A site assembled from a loop, a helix and a short strand poses a mixed chemical problem: a binder must cover nonpolar surface while compensating the charged and backbone groups that it takes out of water. The target here is a DUF2158 domain-containing protein from Pseudomonadota, and the binder is a 116-residue nanobody.

Target sequence: MGIAMPTKAQTATENSSTDLPEHFTARIDGKVQHRVGDGPLEDLPIGQEVQVDVAIASMVVSWRSEGQPITTTLAREEFLLYVDDGSITILS

Starting nanobody: QLQLVESGGGLVQAGGSMRLSCAASGTDFIHSMGWHRQAPGKQRELVAKIRLVTTEYDDSVKGRFTISRDNTKNTVYLQMNSLKVEDTAVYYCAASDIFNPDRLYWGQGTQVTVSS

This is the structural model for those sequences.
């Protein structure tokens, strides 16, 4: 399992200093919730390292649990709030 | 690697206003930027900080100081209004990148002097 080097997000003249890399790894260090379909909110596992891929208005978060790939999506602003409060720690 | 250049300090009369600027270079991935100040004989203290979406102010400056970020220039500003003699200090820009949010890089500081 390799960890990709972070790449700079494409230049957006208005947000360059707040832009995230297009792809990076992170760790769940606090209470981070996601919704699967119309179901209830569920917590991501604390301590879990995840791959994050930036989309237009969302963050695609993925990891493996017992060998199975798991993918979820967080809204961009929601993700950034988790980073600001320390619940998500960006690694590389 | 992350480099910070402050500008805008100087001498101002009490009740006046002043704007500080801090330009960052060396990375495109800034987590936080902010301002700390140190008066003679005192410890350096946080004045204001802006993160990805949140801001924080020391109680002594709330309502008088405003921190903001220019999305296009990697630059943070501190608008200081209703200045008091007690605001006299060296003001330091501080910033961190998203990969090491607890490691602060510092500017060289700019003197703000408020005269009565």
């Amino acid at each position: 399992m390799g960890i990709a080097m972070p790449t700079k997000a494409q230049t957006a003249t208005e947000n360059s200093s707040t832009d995230l890399p297009e792809h990076f790894t992170a760790r769940i260090d606090g209470k981070v919730q996601h919704r699967v379909g119309d179901g209830p909110l569920e917590d991501l596992p604390i301590g879990q390292e995840v791959q994050v891929d930036v989309a237009i208005a969302s963050m695609v978060v993925s990891w493996r649990s017992e060998g199975q790939p798991i993918t979820t999506t967080l809204a961009r602003e929601e993700f950034l709030l988790y980073v600001d409060d320390g619940s998500i720690t960006i690694l590389s | 690697q992350l480099q910070l250049v402050e500008s805008g300090g100087g001498l101002v009369q009490a009740g006046g206003s002043m704007r500080l600027s801090c330009a960052a270079s060396g990375t495109d991935f800034i987590h936080s930027m902010g301002w700390h100040r140190q008066a003679p004989g005192k410890q350096r203290e946080l004045v204001a900080k802006i993160r990805l979406v949140t801001t924080e102010y020391d109680d002594s400056v709330k309502g008088r100081f405003t921190i903001s970020r220019d999305n296009t220039k990697n630059t943070v500003y501190l608008q200081m209004n209703s200045l008091k003699v007690e605001d006299t200090a060296v003001y330091y820009c501080a910033a961190s990148d998203i990969f090491n949010p607890d490691r602060l890089y510092w500017g060289q500081g700019t003197q703000v002097t408020v005269s009565s």

All structures and binding effects are computed rather than measured. Numbering is sequential along each chain and follows no antibody scheme. Each candidate carries substitutions in the incumbent, the best nanobody so far, and is compared with it.

## Candidate 1

The p.Phe29Tyr variant's predicted grip on the target is tighter than before. In CDR1, Phe29 lies against target Lys8, Asp19, Leu20 and Pro21. Tyrosine keeps the Asp19–Pro21 loop contacts, exchanges Lys8 for Pro6 and hydrogen-bonds to the Thr7 backbone. The added hydroxyl plausibly explains the gain, and this variant becomes the incumbent.

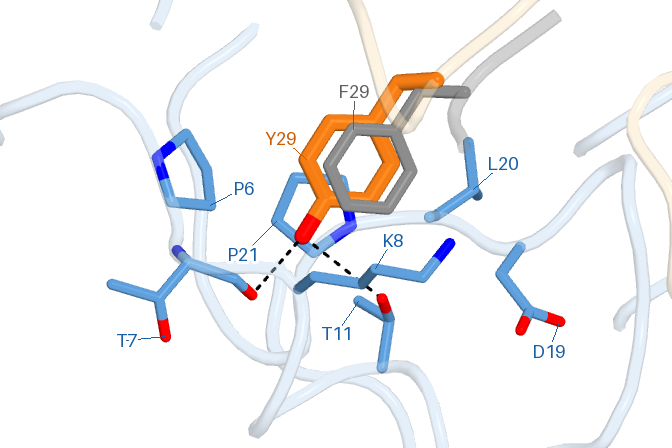
Position 29 in p.Phe29Tyr, with the old side chain gray, the new one orange, and target residues including Thr7 and Asp19–Pro21 blue. Throughout, dashed lines are the polar contacts of just the one model drawn; some don't hold up in repeat predictions, and the text doesn't count them.

## Candidate 2

With p.Leu52Asn, the binder is expected to bind far less tightly. Leu52 in CDR2 rests against target Thr18 and the helix residues Leu80 and Val83, with a backbone hydrogen bond to Asp84. No reliable complex emerges for the variant, perhaps because an amide suits this largely nonpolar patch poorly.

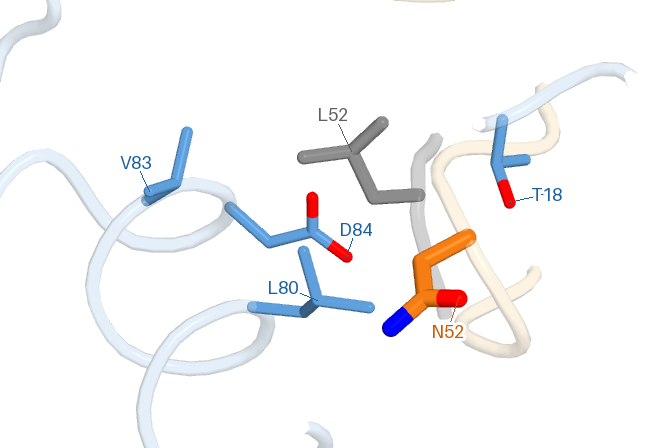
The p.Leu52Asn variant overlaid on the incumbent's pose, near target Leu80 and Val83.

## Candidate 3

Computationally, the binder carrying p.Tyr29Trp + p.Arg51Asn compares very unfavorably with the incumbent. Tryptophan enlarges the ring facing the target loop, while asparagine removes a CDR2 positive charge beside target Asp84. The variant cannot be placed with confidence, and the pair alone does not reveal which change is responsible.

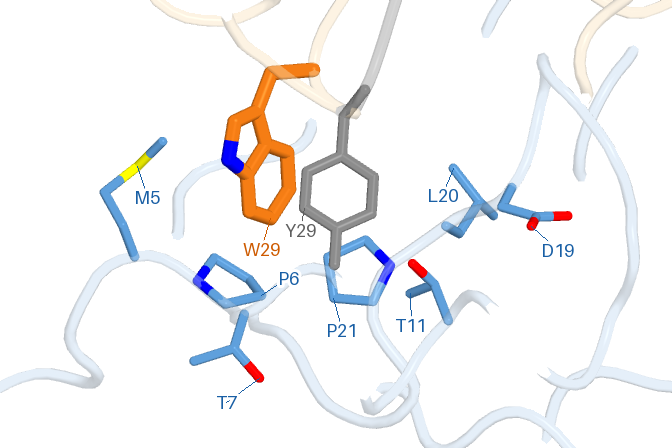
The p.Tyr29Trp substitution overlaid on the incumbent's pose, near target Thr7 and Asp19–Pro21.

## Candidate 4

If p.Arg51Asn is introduced alone, the predicted verdict is severe impairment. Again no dependable binding mode appears. The short, neutral amide probably cannot replace arginine's reach and attraction toward target Asp84. This substitution suffices to explain the preceding loss, leaving the effect of Trp29 unknown.

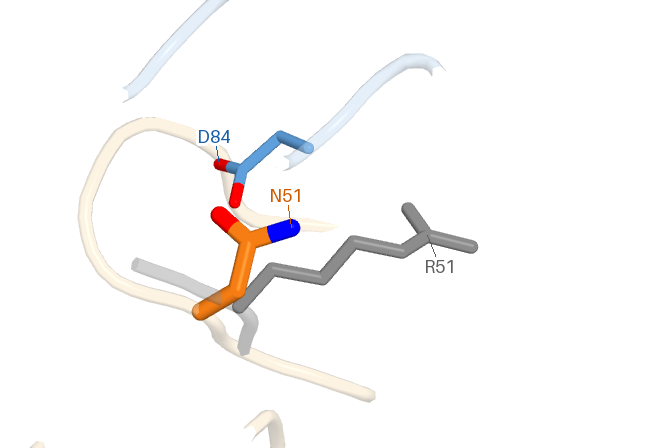
The p.Arg51Asn variant overlaid on the incumbent's pose, beside target Asp84.

## Candidate 5

Modelled binding under p.Tyr29Phe + p.Arg51Lys is roughly preserved. Phe29 gives up the bond to target Thr7, but Lys51 touches target Asp84 and hydrogen-bonds to its backbone, and binder Leu52 also settles against that aspartate. Since phenylalanine is the poorer residue in the first comparison, lysine may be compensating. The incumbent stands.

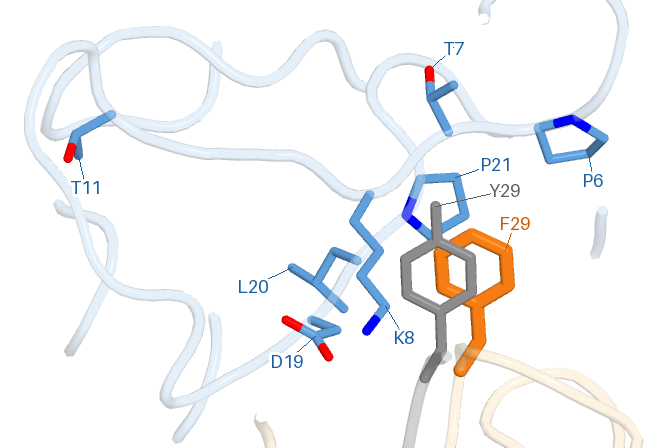
The p.Tyr29Phe substitution beside target Thr7, Lys8 and Asp19–Pro21.

## Candidate 6

The p.Leu52Pro variant's computed grip is much looser than before. Its placement is unresolved, but proline lacks both leucine's reach toward target Leu80 and Val83 and a backbone NH. It may therefore disrupt the packing and the main-chain bond to target Asp84 together.

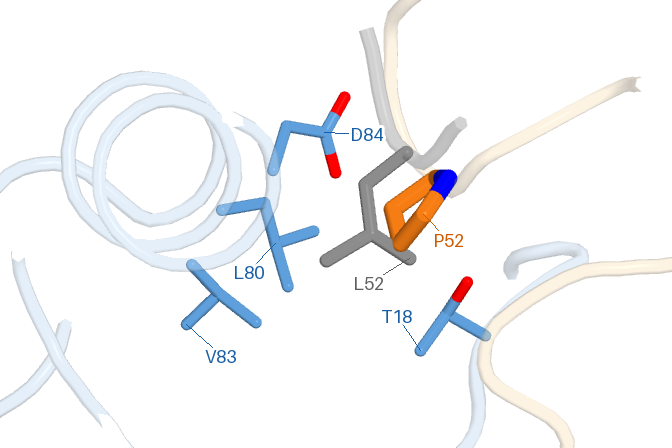
The p.Leu52Pro substitution with target Leu80, Val83 and Asp84.

## Candidate 7

With p.Tyr29Gln, the binder is expected to bind less tightly. Of tyrosine's target partners, glutamine retains only Pro21. Elsewhere, that proline trades binder Ile98 for Phe99, and binder Leu52 gains packing against target Asp84. A flexible amide seems a poor replacement for a broad ring.

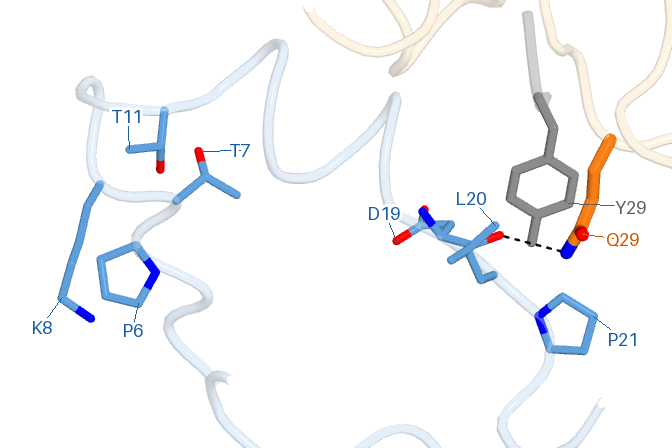
The p.Tyr29Gln substitution near target Pro6, Thr7 and Asp19–Pro21.

## Candidate 8

Computationally, p.Thr54Ile compares very unfavorably with the incumbent. Thr54 in CDR2 hydrogen-bonds to target Asp84 through both backbone and side chain. Isoleucine is similarly branched but larger and without a hydroxyl, and it yields no trustworthy pose. Loss of a polar partner for the carboxylate is a likely contributor.

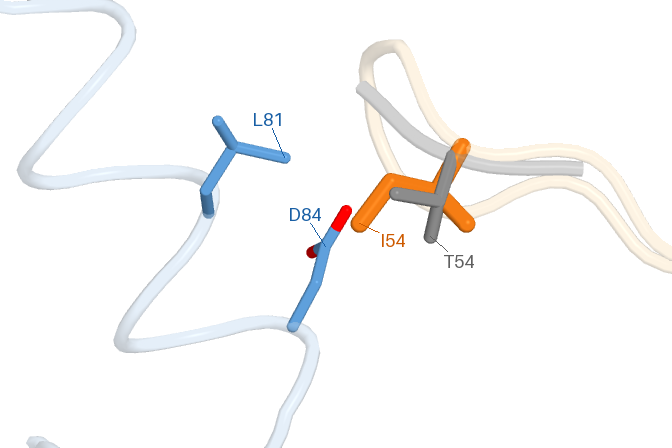
The p.Thr54Ile variant overlaid on the incumbent's pose, near target Leu81 and Asp84.

## Candidate 9

If p.Tyr29Lys is introduced, the prediction is impaired binding. Lysine touches only target Asp19 and the nanobody shifts, with its Ile98 reaching target Leu20 and its framework Asn71 leaving target Ser17. Any attraction to the aspartate apparently fails to repay the lost ring.

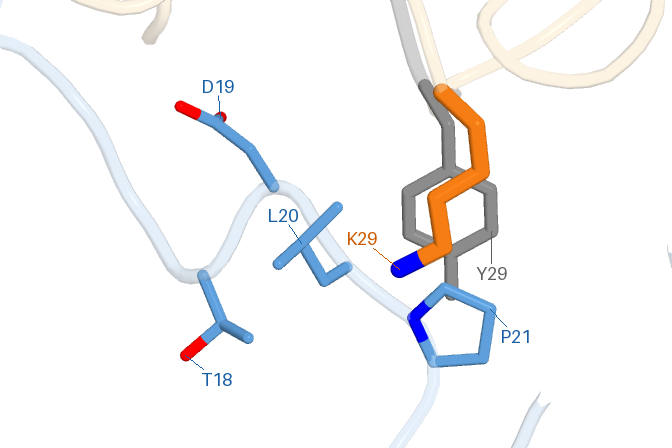
The p.Tyr29Lys substitution near target Thr18–Pro21, with the incumbent overlaid on the new pose.

## Candidate 10

Predicted binding under p.His31Tyr + p.Ile98Leu is improved. His31 in CDR1 only grazes target Val83 and Asp84, whereas the longer tyrosine hydrogen-bonds to Asp84. In CDR3, Leu98 keeps isoleucine's contacts with target Pro21 and Ile90 and adds Leu20. Either change could supply the gain, which comes despite binder Tyr29 losing its bond to target Thr7. Both pass into the new incumbent.

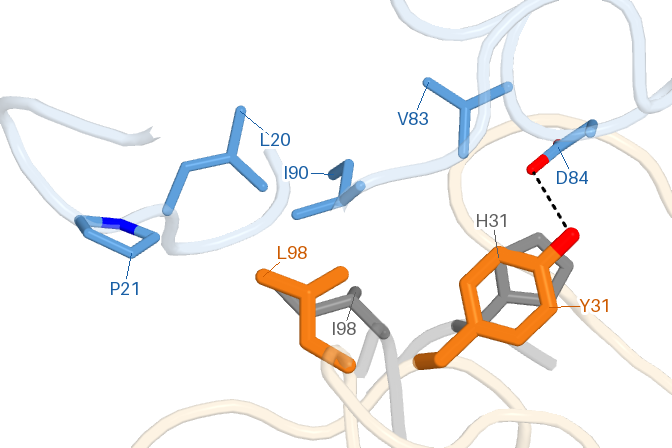
The p.His31Tyr + p.Ile98Leu substitutions with target Leu20, Pro21, Asp84 and Ile90.

## Candidate 11

The modelled grip of p.Tyr29Met + p.Phe99Met is far looser than before. Phe99 in CDR3 spans target Pro21 and the Ile90–Ser92 strand. In the displaced variant, Met99 reaches only Ser92, while Met29 keeps Pro21 but loses Asp19 and Leu20. Hydrophobicity without a ring appears insufficient, although the two effects cannot be separated.

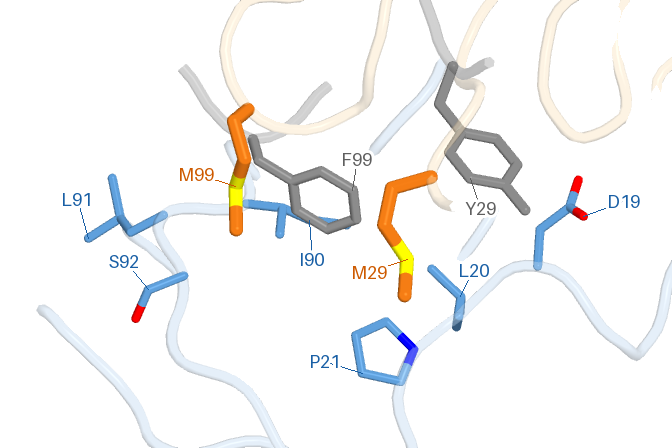
The p.Tyr29Met + p.Phe99Met substitutions with target Asp19–Pro21 and Ile90–Ser92.

## Candidate 12

With p.Phe99Ile, weaker binding is expected. Isoleucine retains only target Ser92 and the pose moves, bringing binder Tyr31 against target Asp84. A compact, branched side chain seems unable to bridge loop and strand as phenylalanine does.

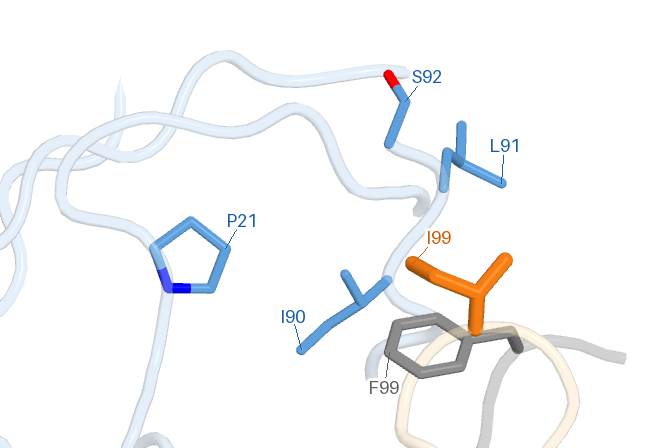
The p.Phe99Ile substitution beside target Pro21 and Ile90–Ser92.

## Candidate 13

Computationally, the binder carrying p.Leu52Tyr binds comparably to the incumbent, which is retained. Tyrosine still covers target Leu80 and Val83 and keeps the backbone bond to Asp84, though it no longer packs there. It also reaches target Thr18 and Leu20 and bonds to the Asp19 backbone, while binder Ile30 and Arg51 gain hydrogen bonds to Asp19 and Asp84, respectively. The contacts do not explain why these additions bring no benefit.

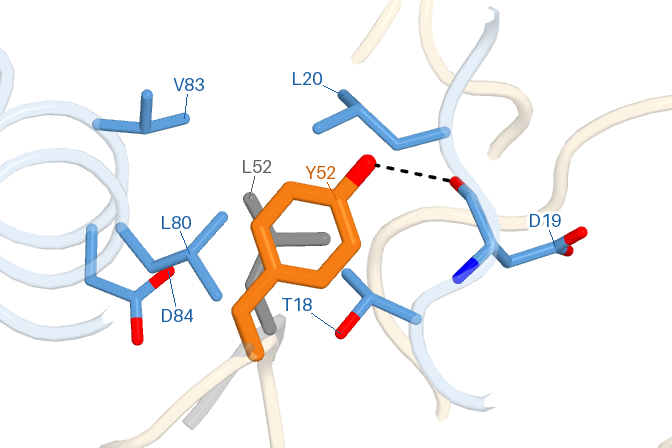
The p.Leu52Tyr substitution with target Thr18–Leu20, Leu80 and Val83.

## Candidate 14

If p.Tyr29Phe + p.Val53Ile is introduced, the computed verdict is essentially no change. Phe29 covers the same loop residues as tyrosine, whose hydroxyl may matter less now that its bond to target Thr7 is gone. In CDR2, Ile53 keeps valine's contacts with target Leu80 and Leu81 and its backbone bond to Asp84, and adds Glu77. Neither substitution is adopted.

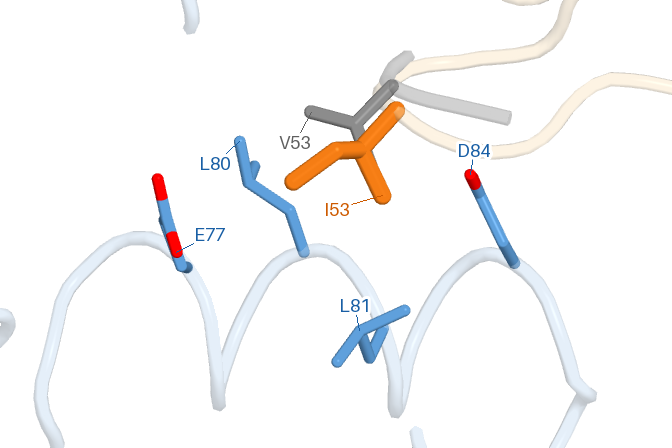
The p.Val53Ile substitution with target Glu77, Leu80, Leu81 and Asp84.

## Candidate 15

Predicted binding under p.Val53Met + p.Thr54Tyr is impaired. Met53 preserves valine's contacts and adds target Glu77. Tyr54 lies against target Leu81 and Asp84, keeping the backbone bond but losing threonine's side-chain bond. The nanobody repositions, and its Arg51 bonds to the Asp84 backbone. The missing threonine hydroxyl is a plausible cause, consistent with p.Thr54Ile, but methionine may contribute.

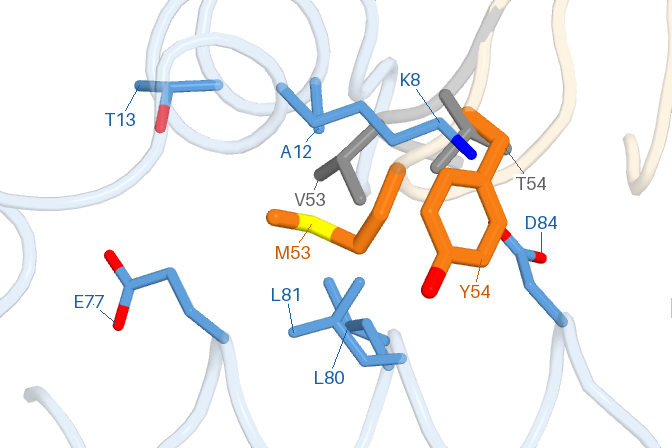
The p.Val53Met + p.Thr54Tyr substitutions near target Glu77, Leu81 and Asp84, with the incumbent overlaid on the new pose.

## Candidate 16

The p.Phe99Leu variant's predicted grip is looser than before. Leucine holds target Ile90 and Ser92 but loses Pro21 and Leu91. As with isoleucine, the result suggests that this surface needs the breadth of an aromatic ring.

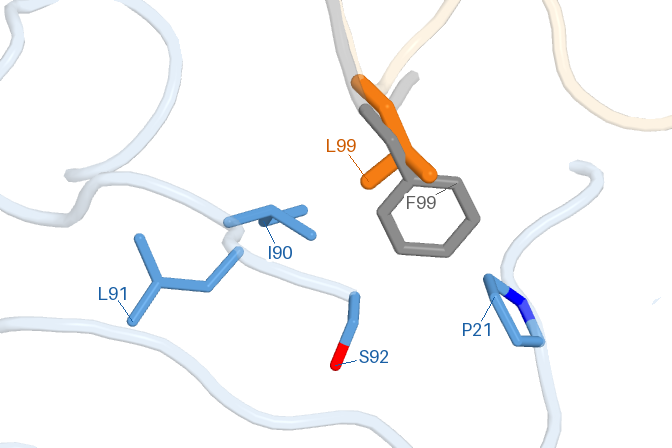
The p.Phe99Leu substitution beside target Pro21 and Ile90–Ser92.

## Candidate 17

With p.Leu52Asp, the binder is expected to bind much less tightly. No convincing complex is obtained. In the incumbent's geometry, aspartate would bury a charge against target Leu80 and Val83, close to the like charge of Asp84, so desolvation and repulsion probably both count against it.

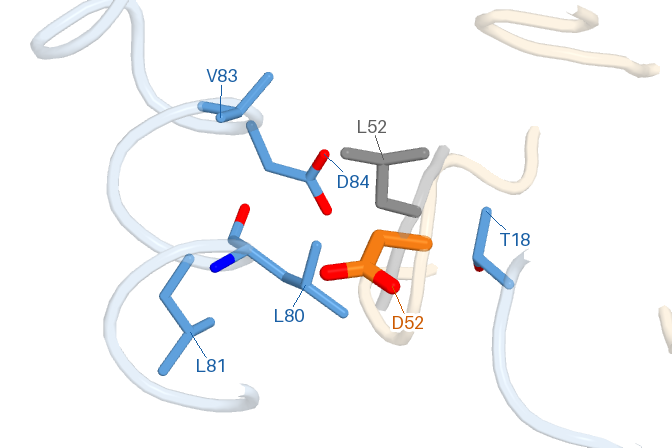
The p.Leu52Asp variant overlaid on the incumbent's pose, near target Leu80, Val83 and Asp84.

## Candidate 18

Computationally, p.Tyr31Gln + p.Phe99Tyr performs about as well as the incumbent, which remains in place. Gln31 loses the bond to target Asp84 and merely brushes Val83. In a shifted pose, Tyr99 covers target Ile90–Ser92 but leaves Pro21. A ring along the strand may be what matters at position 99, and the Tyr31 bond may be dispensable, unless the two changes offset each other.

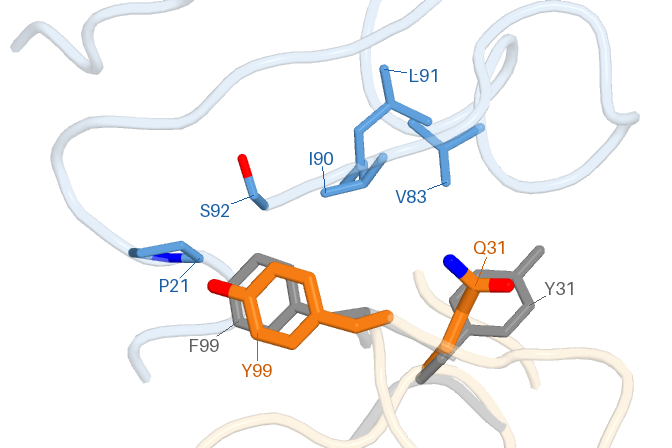
The p.Tyr31Gln + p.Phe99Tyr substitutions near target Val83 and Ile90–Ser92, with the incumbent overlaid on the new pose.

## Candidate 19

If p.Leu98Tyr is introduced, the predicted verdict is severe impairment. Tyrosine keeps target Leu20 and Ile90, exchanges Pro21 for Asp19, and hydrogen-bonds to the backbone of Thr18 and Asp19. However, the nanobody moves and its Tyr29 loses target Leu20. The ring may be too bulky here, disturbing more than its new bonds repay.

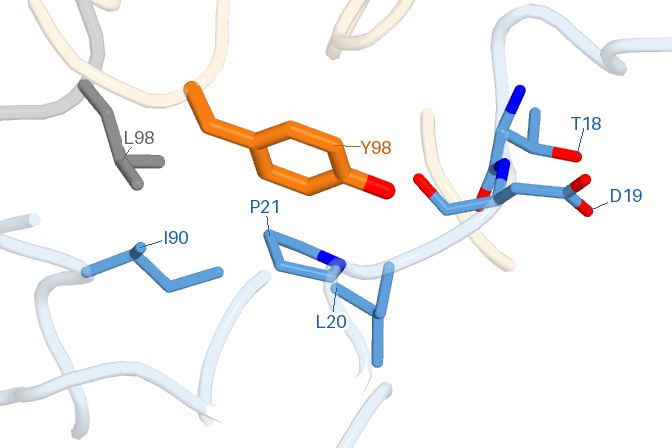
The p.Leu98Tyr substitution with target Thr18–Pro21 and Ile90.

## What the predictions favor

The best design is candidate 10, which carries p.Phe29Tyr + p.His31Tyr + p.Ile98Leu and is predicted to bind far better than the starting nanobody. Its interface is modelled with moderate confidence.

Final sequence: QLQLVESGGGLVQAGGSMRLSCAASGTDYIYSMGWHRQAPGKQRELVAKIRLVTTEYDDSVKGRFTISRDNTKNTVYLQMNSLKVEDTAVYYCAASDLFNPDRLYWGQGTQVTVSS

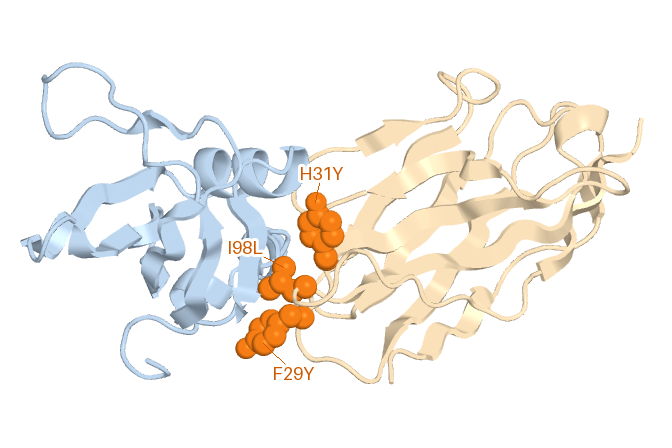
The final complex, with the target pale blue, the binder pale orange and the side chains that differ from the start as orange spheres.

At the target helix, the predictions favor surrounding Asp84 with a positive side chain at binder position 51, threonine at 54 and backbone hydrogen bonds from 52–54. Position 52 needs a substantial nonpolar surface, from leucine or tyrosine, against target Leu80 and Val83, and valine or isoleucine serves at 53. Binder Tyr31 also bonds to Asp84, although its separate value is unproven.

At the target loop and strand, the predictions favor tyrosine or phenylalanine at binder positions 29 and 99, with a moderate aliphatic residue such as leucine at 98. They disfavor replacing those rings with aliphatic or flexible polar chains, placing asparagine at 51, introducing a short polar residue or proline at 52, exchanging Thr54 for a bulkier residue, or enlarging position 98 to tyrosine.